# Substitutions in a minibinder against NifW 1

The target was nitrogenase-stabilizing/protective protein NifW 1 from *Trichormus variabilis*.

Target sequence: MTKSLEEFKKLVDAEEYFKFFELDYDAKIVNVNRLHILKKFSQLISEIDTNYPDISAEEKLNQYSLALQSAYQVFLGSSPQEQKLFKVFKDKPKNVITLTELSSD

Starting binder sequence: PSMEEMAEEKEKYVLENIDLEALKKMMPKHGKAFQDYLKGRKSKDPEVKKRAIRMGMMMFELLMKALKEMRERAKEEKGENQ

Computed backbone of the complex, before any changes:
């Protein structure tokens, strides 16, 4: 279902963002970490806006959705979610991709 | 080499360190950014492909930041924060 930046800008509470992007979340984790999750989410969307000022609203919202997921995942701790994210990197990651390597192009 | 070839070589480097099949399972169908990257990276239109790869690199950067912060929090929980 298509979402809009206008609708996004009306959202205030953390749960509204998760529901807007149709993302699963643990209510206890969000309640405990609410301000930190929202602060990190705000930082990430600011970086998206700064580094990609010309992307479409749809592309921007897709990246915002990922930014919220990323901010939330930070607070999952030593959970199955952390193990899943670690497995995305193969057993022997040689180098971590840096902002400099990505932004140089 | 063209700018497209340079971007594709950087993408190859990233994908050598990321398991796309595992990422697909971790990103359900609401992962629109990831789905668009998968489609666009195979586009025959160089501009579409170049843009898709750039958007994909931003996606991977966000995931890397999350992993880095999770590792840092794990160290703090063990009391190894110095």
């Amino acid at each position: 279902m298509t979402k809009s930046l206008e609708e996004f800008k009306k959202l205030v509470d953390a749960e509204e963002y998760f529901k807007f992007f149709e993302l699963d979340y643990d209510a206890k984790i969000v309640n405990v970490n609410r301000l930190h999750i929202l602060k990190k989410f705000s930082q990430l969307i600011s970086e998206i806006d700064t580094n990609y000022p010309d992307i479409s609203a749809e592309e921007k919202l897709n990246q915002y959705s990922l930014a919220l997921q990323s901010a939330y995942q930070v607070f999952l701790g030593s959970s199955p979610q952390e193990q899943k994210l670690f497995k995305v990197f193969k057993d022997k990651p040689k180098n971590v991709i840096t902002l400099t390597e990505l932004s140089s192009d | 080499p063209s700018m497209e070839e340079m971007a594709e070589e950087k993408e190859k480097y990233v994908l050598e360190n990321i398991d796309l099949e595992a990422l697909k399972k971790m990103m359900p169908k609401h992962g629109k950014a990831f789905q668009d990257y998968l489609k666009g990276r195979k586009s025959k239109d160089p501009e579409v492909k170049k843009r898709a790869i750039r958007m994909g690199m931003m996606m991977f950067e966000l995931l890397m930041k999350a992993l880095k912060e999770m590792r840092e929090r794990a160290k703090e929980e063990k009391g190894e924060n110095q």

None of these binders was made or assayed, so every structure and outcome below is a prediction.

## Trial 1: E61→W + M70→A

In binder helix 4, E61 touched target L99 and sat near the like-charged target E47, while M70 rested against target Q73, V74, E82 and L85. The variant's predicted engagement with the target remained about steady, and the starting binder stayed the parent sequence.

The binder repositioned, with W61 reaching target L44, E47, T98, L99 and L102, and A70 only grazing target V74 and S78. A gain at one site may have offset a loss at the other.

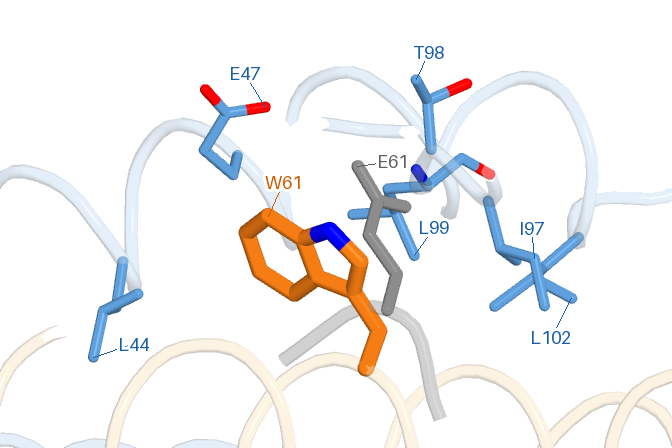
E61→W, with the old side chain gray, the new one orange, and target L44, E47, I97, T98, L99 and L102 blue. Dashes in these pictures mark polar contacts in a single prediction; some don't hold up in repeat predictions, and the text doesn't count them.

## Trial 2: A74→E

A74, in binder helix 4, only brushed target E82. Given A74→E, the binder was expected to bind much as before, so the parent sequence stood.

E74 hydrogen-bonded to target S78 and Q83, but the binder moved and its D19 lost a backbone hydrogen bond to target V88. These changes may have roughly cancelled.

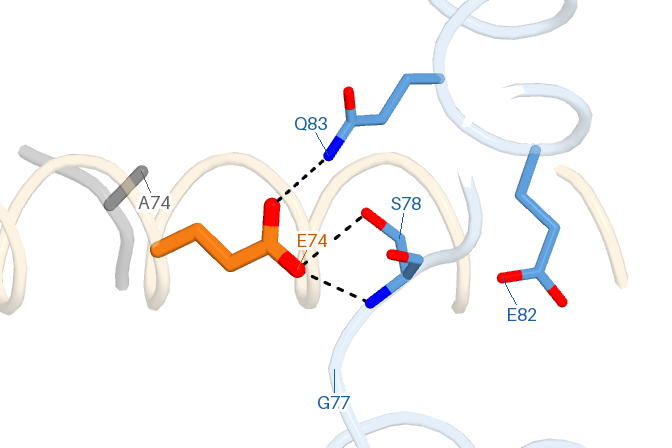
A74→E beside target G77, S78, E82 and Q83.

## Trial 3: M58→Q + E77→Y

In binder helix 4, M58 lay against target I48, Y52 and Q63, and E77 skimmed target S78. Our model estimated that the pair diminished binding, and neither substitution was kept.

Q58 retained those neighbours and hydrogen-bonded to target N51, while Y77 found no lasting partner. A polar amide may suit this largely hydrophobic patch less well than methionine, although the two effects were not separated.

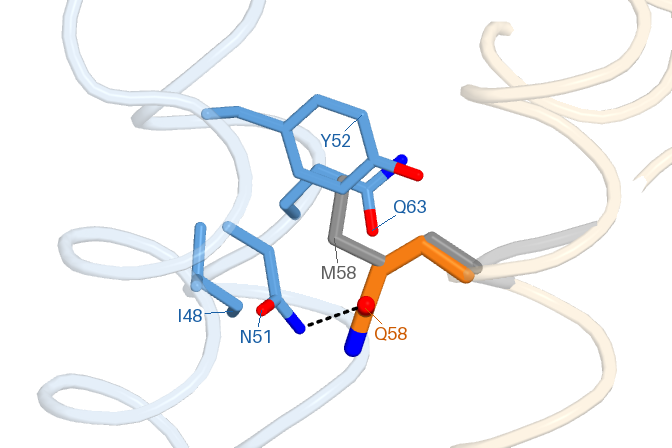
M58→Q among target I48, N51, Y52 and Q63.

## Trial 4: M26→L + M70→L

M26, in binder helix 2, touched target K84 and L85, and binder M70 touched target Q73, V74, E82 and L85. Modelled engagement was essentially unchanged, and the parent sequence was retained.

In an altered pose, L26 kept both partners and L70 met target V74, E82 and F86. Leucine plausibly supplied much the same nonpolar surface as methionine.

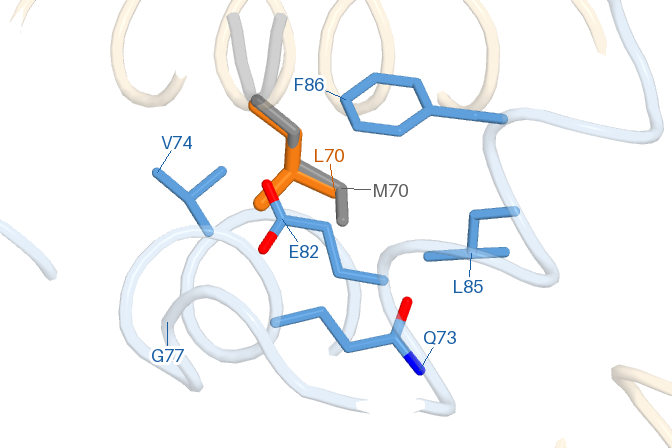
M70→L with target Q73, V74, E82, L85 and F86.

## Trial 5: M26→Q + A74→E

Binder M26 leaned on target K84 and L85, while binder A74 had only a glancing contact with target E82. With both substitutions, the binder was predicted to bind far better, and this variant became the parent sequence.

Q26 stayed against target L85 and hydrogen-bonded through its backbone to target Q73, whereas E74 had no consistent partner. The binder resettled, bringing its A22, M27 and K29 onto target L85, Q73 and S65, respectively. Since A74→E alone had changed little, Q26 appeared decisive, at least alongside E74, perhaps by favoring this new placement.

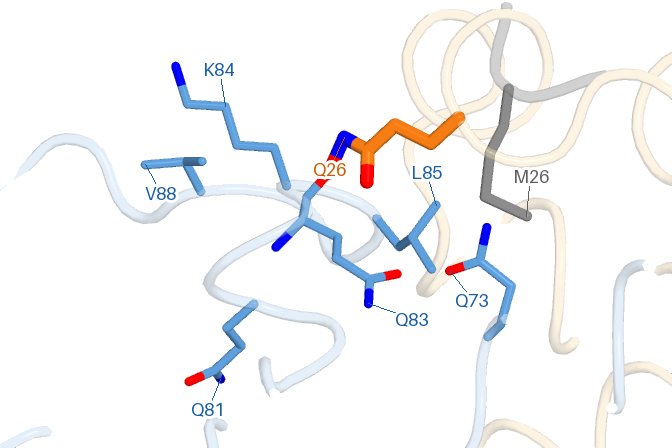
M26→Q near target Q73, Q81, K84, L85 and V88.

## Trial 6: N17→Y + Q26→M

N17, in binder helix 1, shared a backbone hydrogen bond with target K87, and binder Q26 contacted target Q73 and L85. Our model estimated that the pair sharply weakened binding, so it was discarded.

Y17 bonded to target K90 and K92, and M26 lay against target K84, L85 and V88. As the binder moved, its A22 and M27 lost their recently acquired contacts. Restoring methionine may have undone that placement, though Y17 could also have contributed.

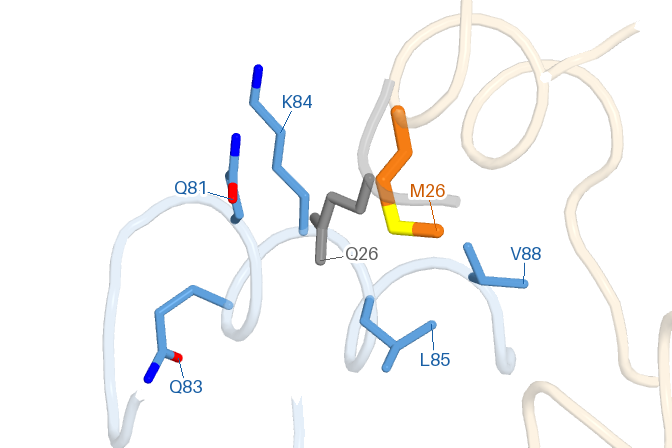
Q26→M near target Q81, Q83, K84, L85 and V88.

## Trial 7: P28→N

P28, at the start of binder helix 3, rested on target Q69. The variant's predicted engagement fell steeply, and the parent sequence kept its proline.

N28 made only faint contact with target D24 and Q69, and in the changed pose binder M27 left target Q69 and Q73. Proline restricts the backbone and often suits a helix's first turn, so it may have held its neighbours in position.

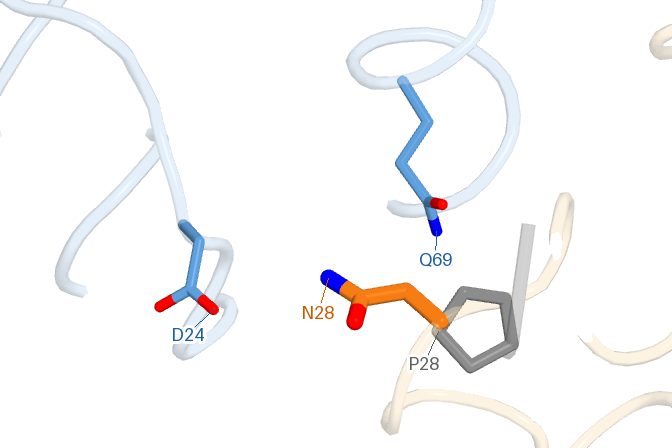
P28→N near target D24 and Q69, with the old binder overlaid on the new pose.

## Trial 8: Y13→V + R54→Y

Y13, in binder helix 1, grazed target F86, and R54, in helix 4, lay against target Y52. Given this pair, the binder was expected to bind worse, and neither substitution went forward.

V13 touched target L102 and Y54 remained on target Y52, but the binder shifted and its A22 and Q26 came away from target L85. That loss may explain more than either local change did.

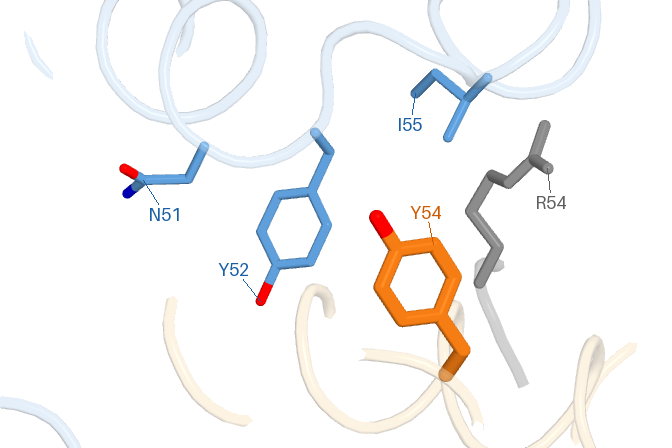
R54→Y beside target N51, Y52 and I55, with the old binder superimposed on the new pose.

## Trial 9: M70→E + R71→K

In binder helix 4, M70 covered target Q73 and V74, and R71 touched target F86. Our model estimated a large loss of binding, leaving the parent sequence in place.

The complex rearranged, putting E70 against target F86 and F89, and K71 against target F89 near the positive target K92. A carboxylate among aromatic rings and two nearby positive charges could each have been costly.

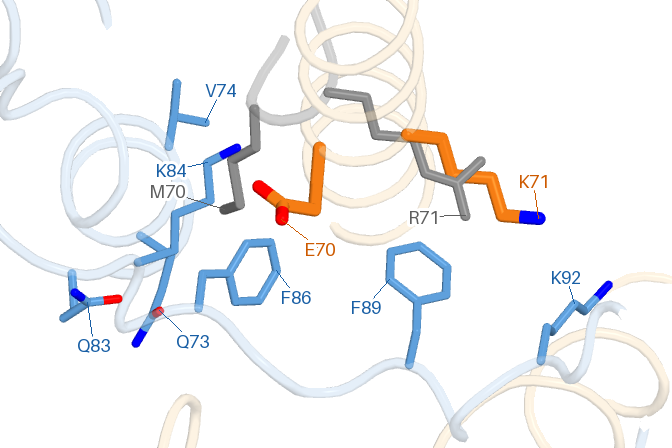
M70→E + R71→K with target Q73, V74, F86, F89 and K92.

## Trial 10: A22→P + K29→W

A22, in binder helix 2, touched target L85. K29, in helix 3, lay along target L23, S65, L66 and Q69 and hydrogen-bonded to the backbone of target F21. The variant's computed engagement faded greatly, and it was dropped.

P22 still reached target L85. W29 contacted target E22, L23, S65 and L66, gaining a hydrogen bond to S65 but losing those to target F21 and Q69. Proline may have strained helix 2, and the rigid indole may have been a poor replacement for lysine's flexible chain.

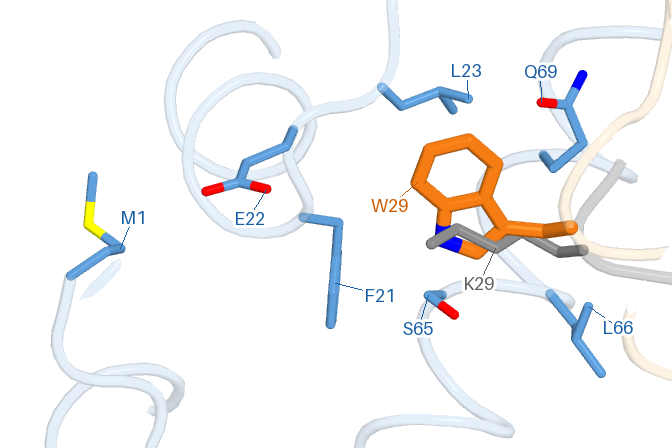
K29→W among target F21, E22, L23, S65, L66 and Q69.

## Trial 11: A66→S

A66, in binder helix 4, sat against target S70. The prediction was that a binder given A66→S would probably bind worse, so alanine stayed.

S66 added a hydrogen bond to the backbone of target S70, but binder H30 lost its bond to target Q69, and binder R51 its salt bridge to target E59. The local contacts did not explain the probable decline.

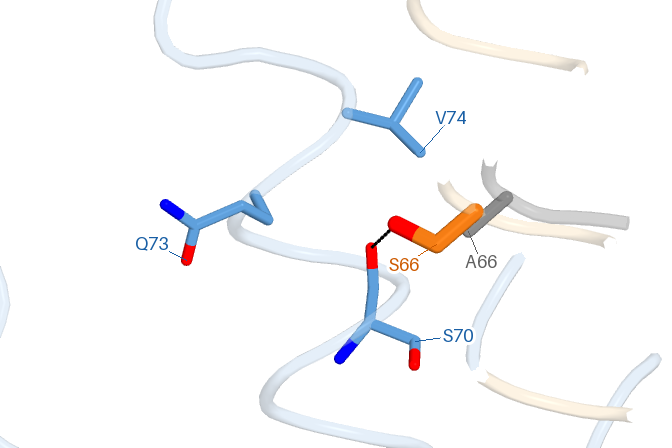
A66→S beside target S70, Q73 and V74.

## Trial 12: M58→Y

In this parent sequence, binder M58 touched target Y52 and Q63. Our model estimated that M58→Y reduced binding, and it was not adopted.

Y58 kept both partners, reached target I48 and hydrogen-bonded to the backbone of target L44. Farther along helix 4, however, binder R73 lost its hold on target V74. Together with trial 3, this suggested that the site preferred a flexible, nonpolar side chain to an amide or a bulky ring.

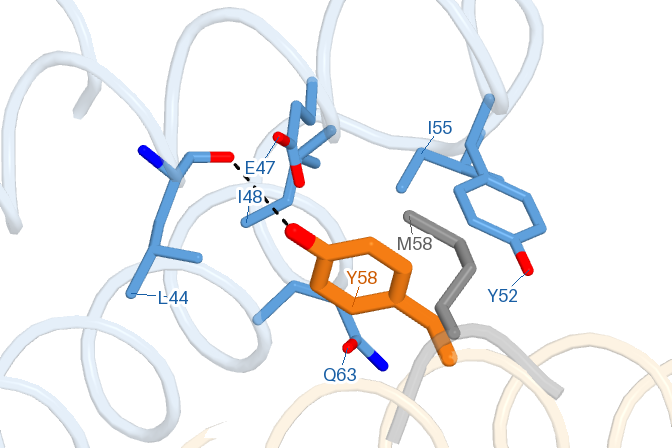
M58→Y among target L44, I48, Y52 and Q63.

## Trial 13: H30→F + R41→K

In binder helix 3, H30 lay against target L66, Q69 and S70, hydrogen-bonding to the latter two, while R41 had no regular contact with the target. Predicted engagement strengthened, and both substitutions entered the parent sequence.

F30 kept the same neighbours and bonded through its backbone to target Q69, and binder K65 gained contact with target L44. K41 remained unengaged. A more hydrophobic ring may have suited target L66, but without single variants the gain could not be assigned to either substitution.

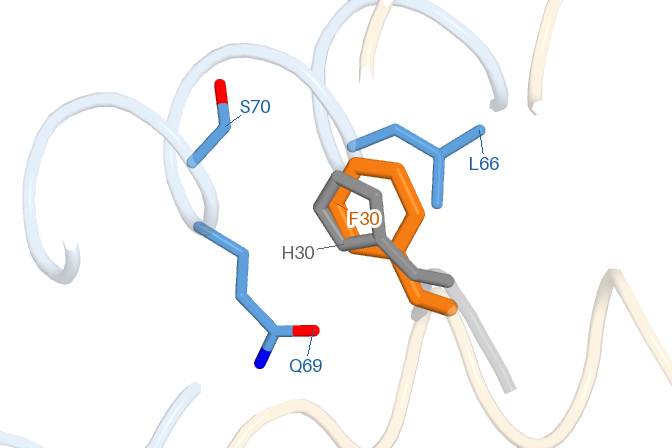
H30→F against target L66, Q69 and S70.

## Trial 14: R71→F

R71, in binder helix 4, leaned on target F86. Given R71→F, the binder was expected to bind about equally well, so arginine remained.

F71 touched target P80, Q81 and F86, while binder L23 and L67 lost contact with target L85 and F86, respectively. Packing seemed to have been redistributed with little net benefit.

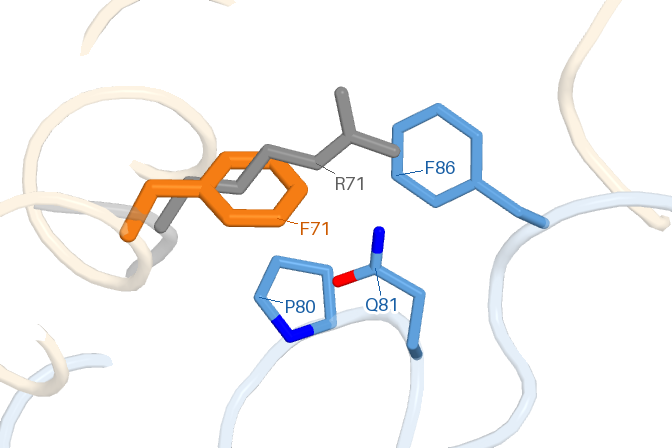
R71→F near target P80, Q81 and F86.

## Trial 15: M55→Q

M55, in binder helix 4, rested against target E59 and Q63. Our model estimated that M55→Q boosted binding, and it joined the parent sequence.

Q55 preserved those contacts and added side-chain hydrogen bonds to target N62 and Q63, although binder R51 lost its salt bridge to target E59. Glutamine has about the reach of methionine, and its amide probably matched these polar neighbours better.

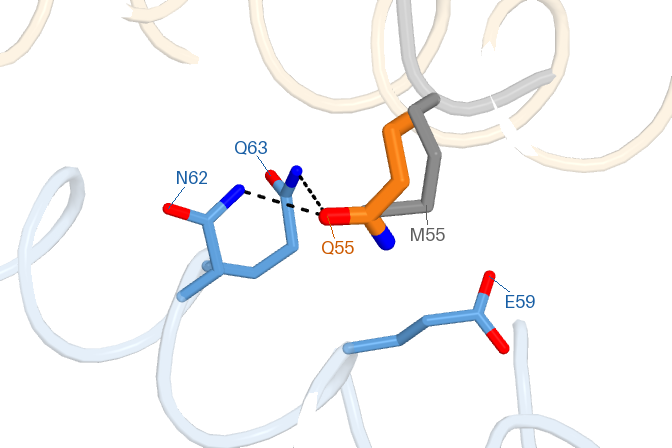
M55→Q with target E59, N62 and Q63.

## The resulting design and what the target wants

The best design carried M26→Q + H30→F + R41→K + M55→Q + A74→E and was predicted to bind far better than the starting binder, with a confidently modelled interface.

Final binder sequence: PSMEEMAEEKEKYVLENIDLEALKKQMPKFGKAFQDYLKGKKSKDPEVKKRAIRQGMMMFELLMKALKEMREREKEEKGENQ

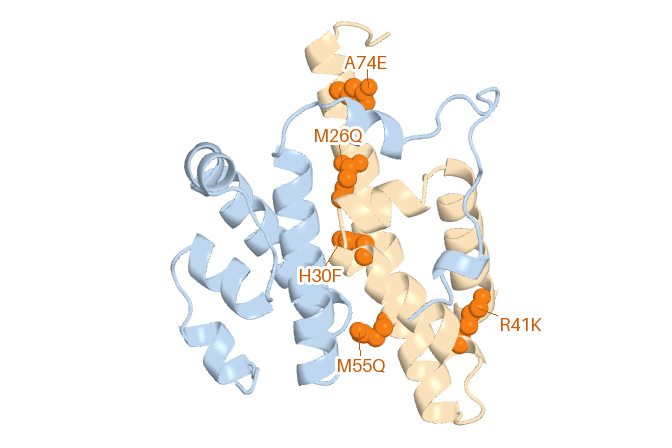
The final complex, with the target pale blue, the binder pale orange and the side chains that differ from the start as orange spheres.

The predictions favor an interface carried by binder helix 4 and the stretch joining helices 2 and 3. In that stretch, they favor glutamine at 26 beside target Q81 and L85, and proline at 28. The best design also had a flexible lysine at 29 reaching the backbone of target F21, and phenylalanine at 30 against target L66, though both positions were tested only in pairs.

Along helix 4, they favor an amide at 55 for target N62 and Q63, a flexible hydrophobic residue at 58 for target Y52, and probably alanine at 66. Nonpolar residues were tolerated at 70, as were arginine and phenylalanine at 71. Binder M59 and L62 covered target L66, and binder K65 and E69 formed salt bridges with target E47 and K40, but none of these was varied.

The predictions argue against asparagine at binder position 28 and tyrosine at 58. On the weaker evidence of paired substitutions, they also discourage proline at 22, tryptophan at 29, glutamine at 58 and glutamate at 70. Extra contacts at a substituted residue often brought no predicted benefit when contacts elsewhere were lost.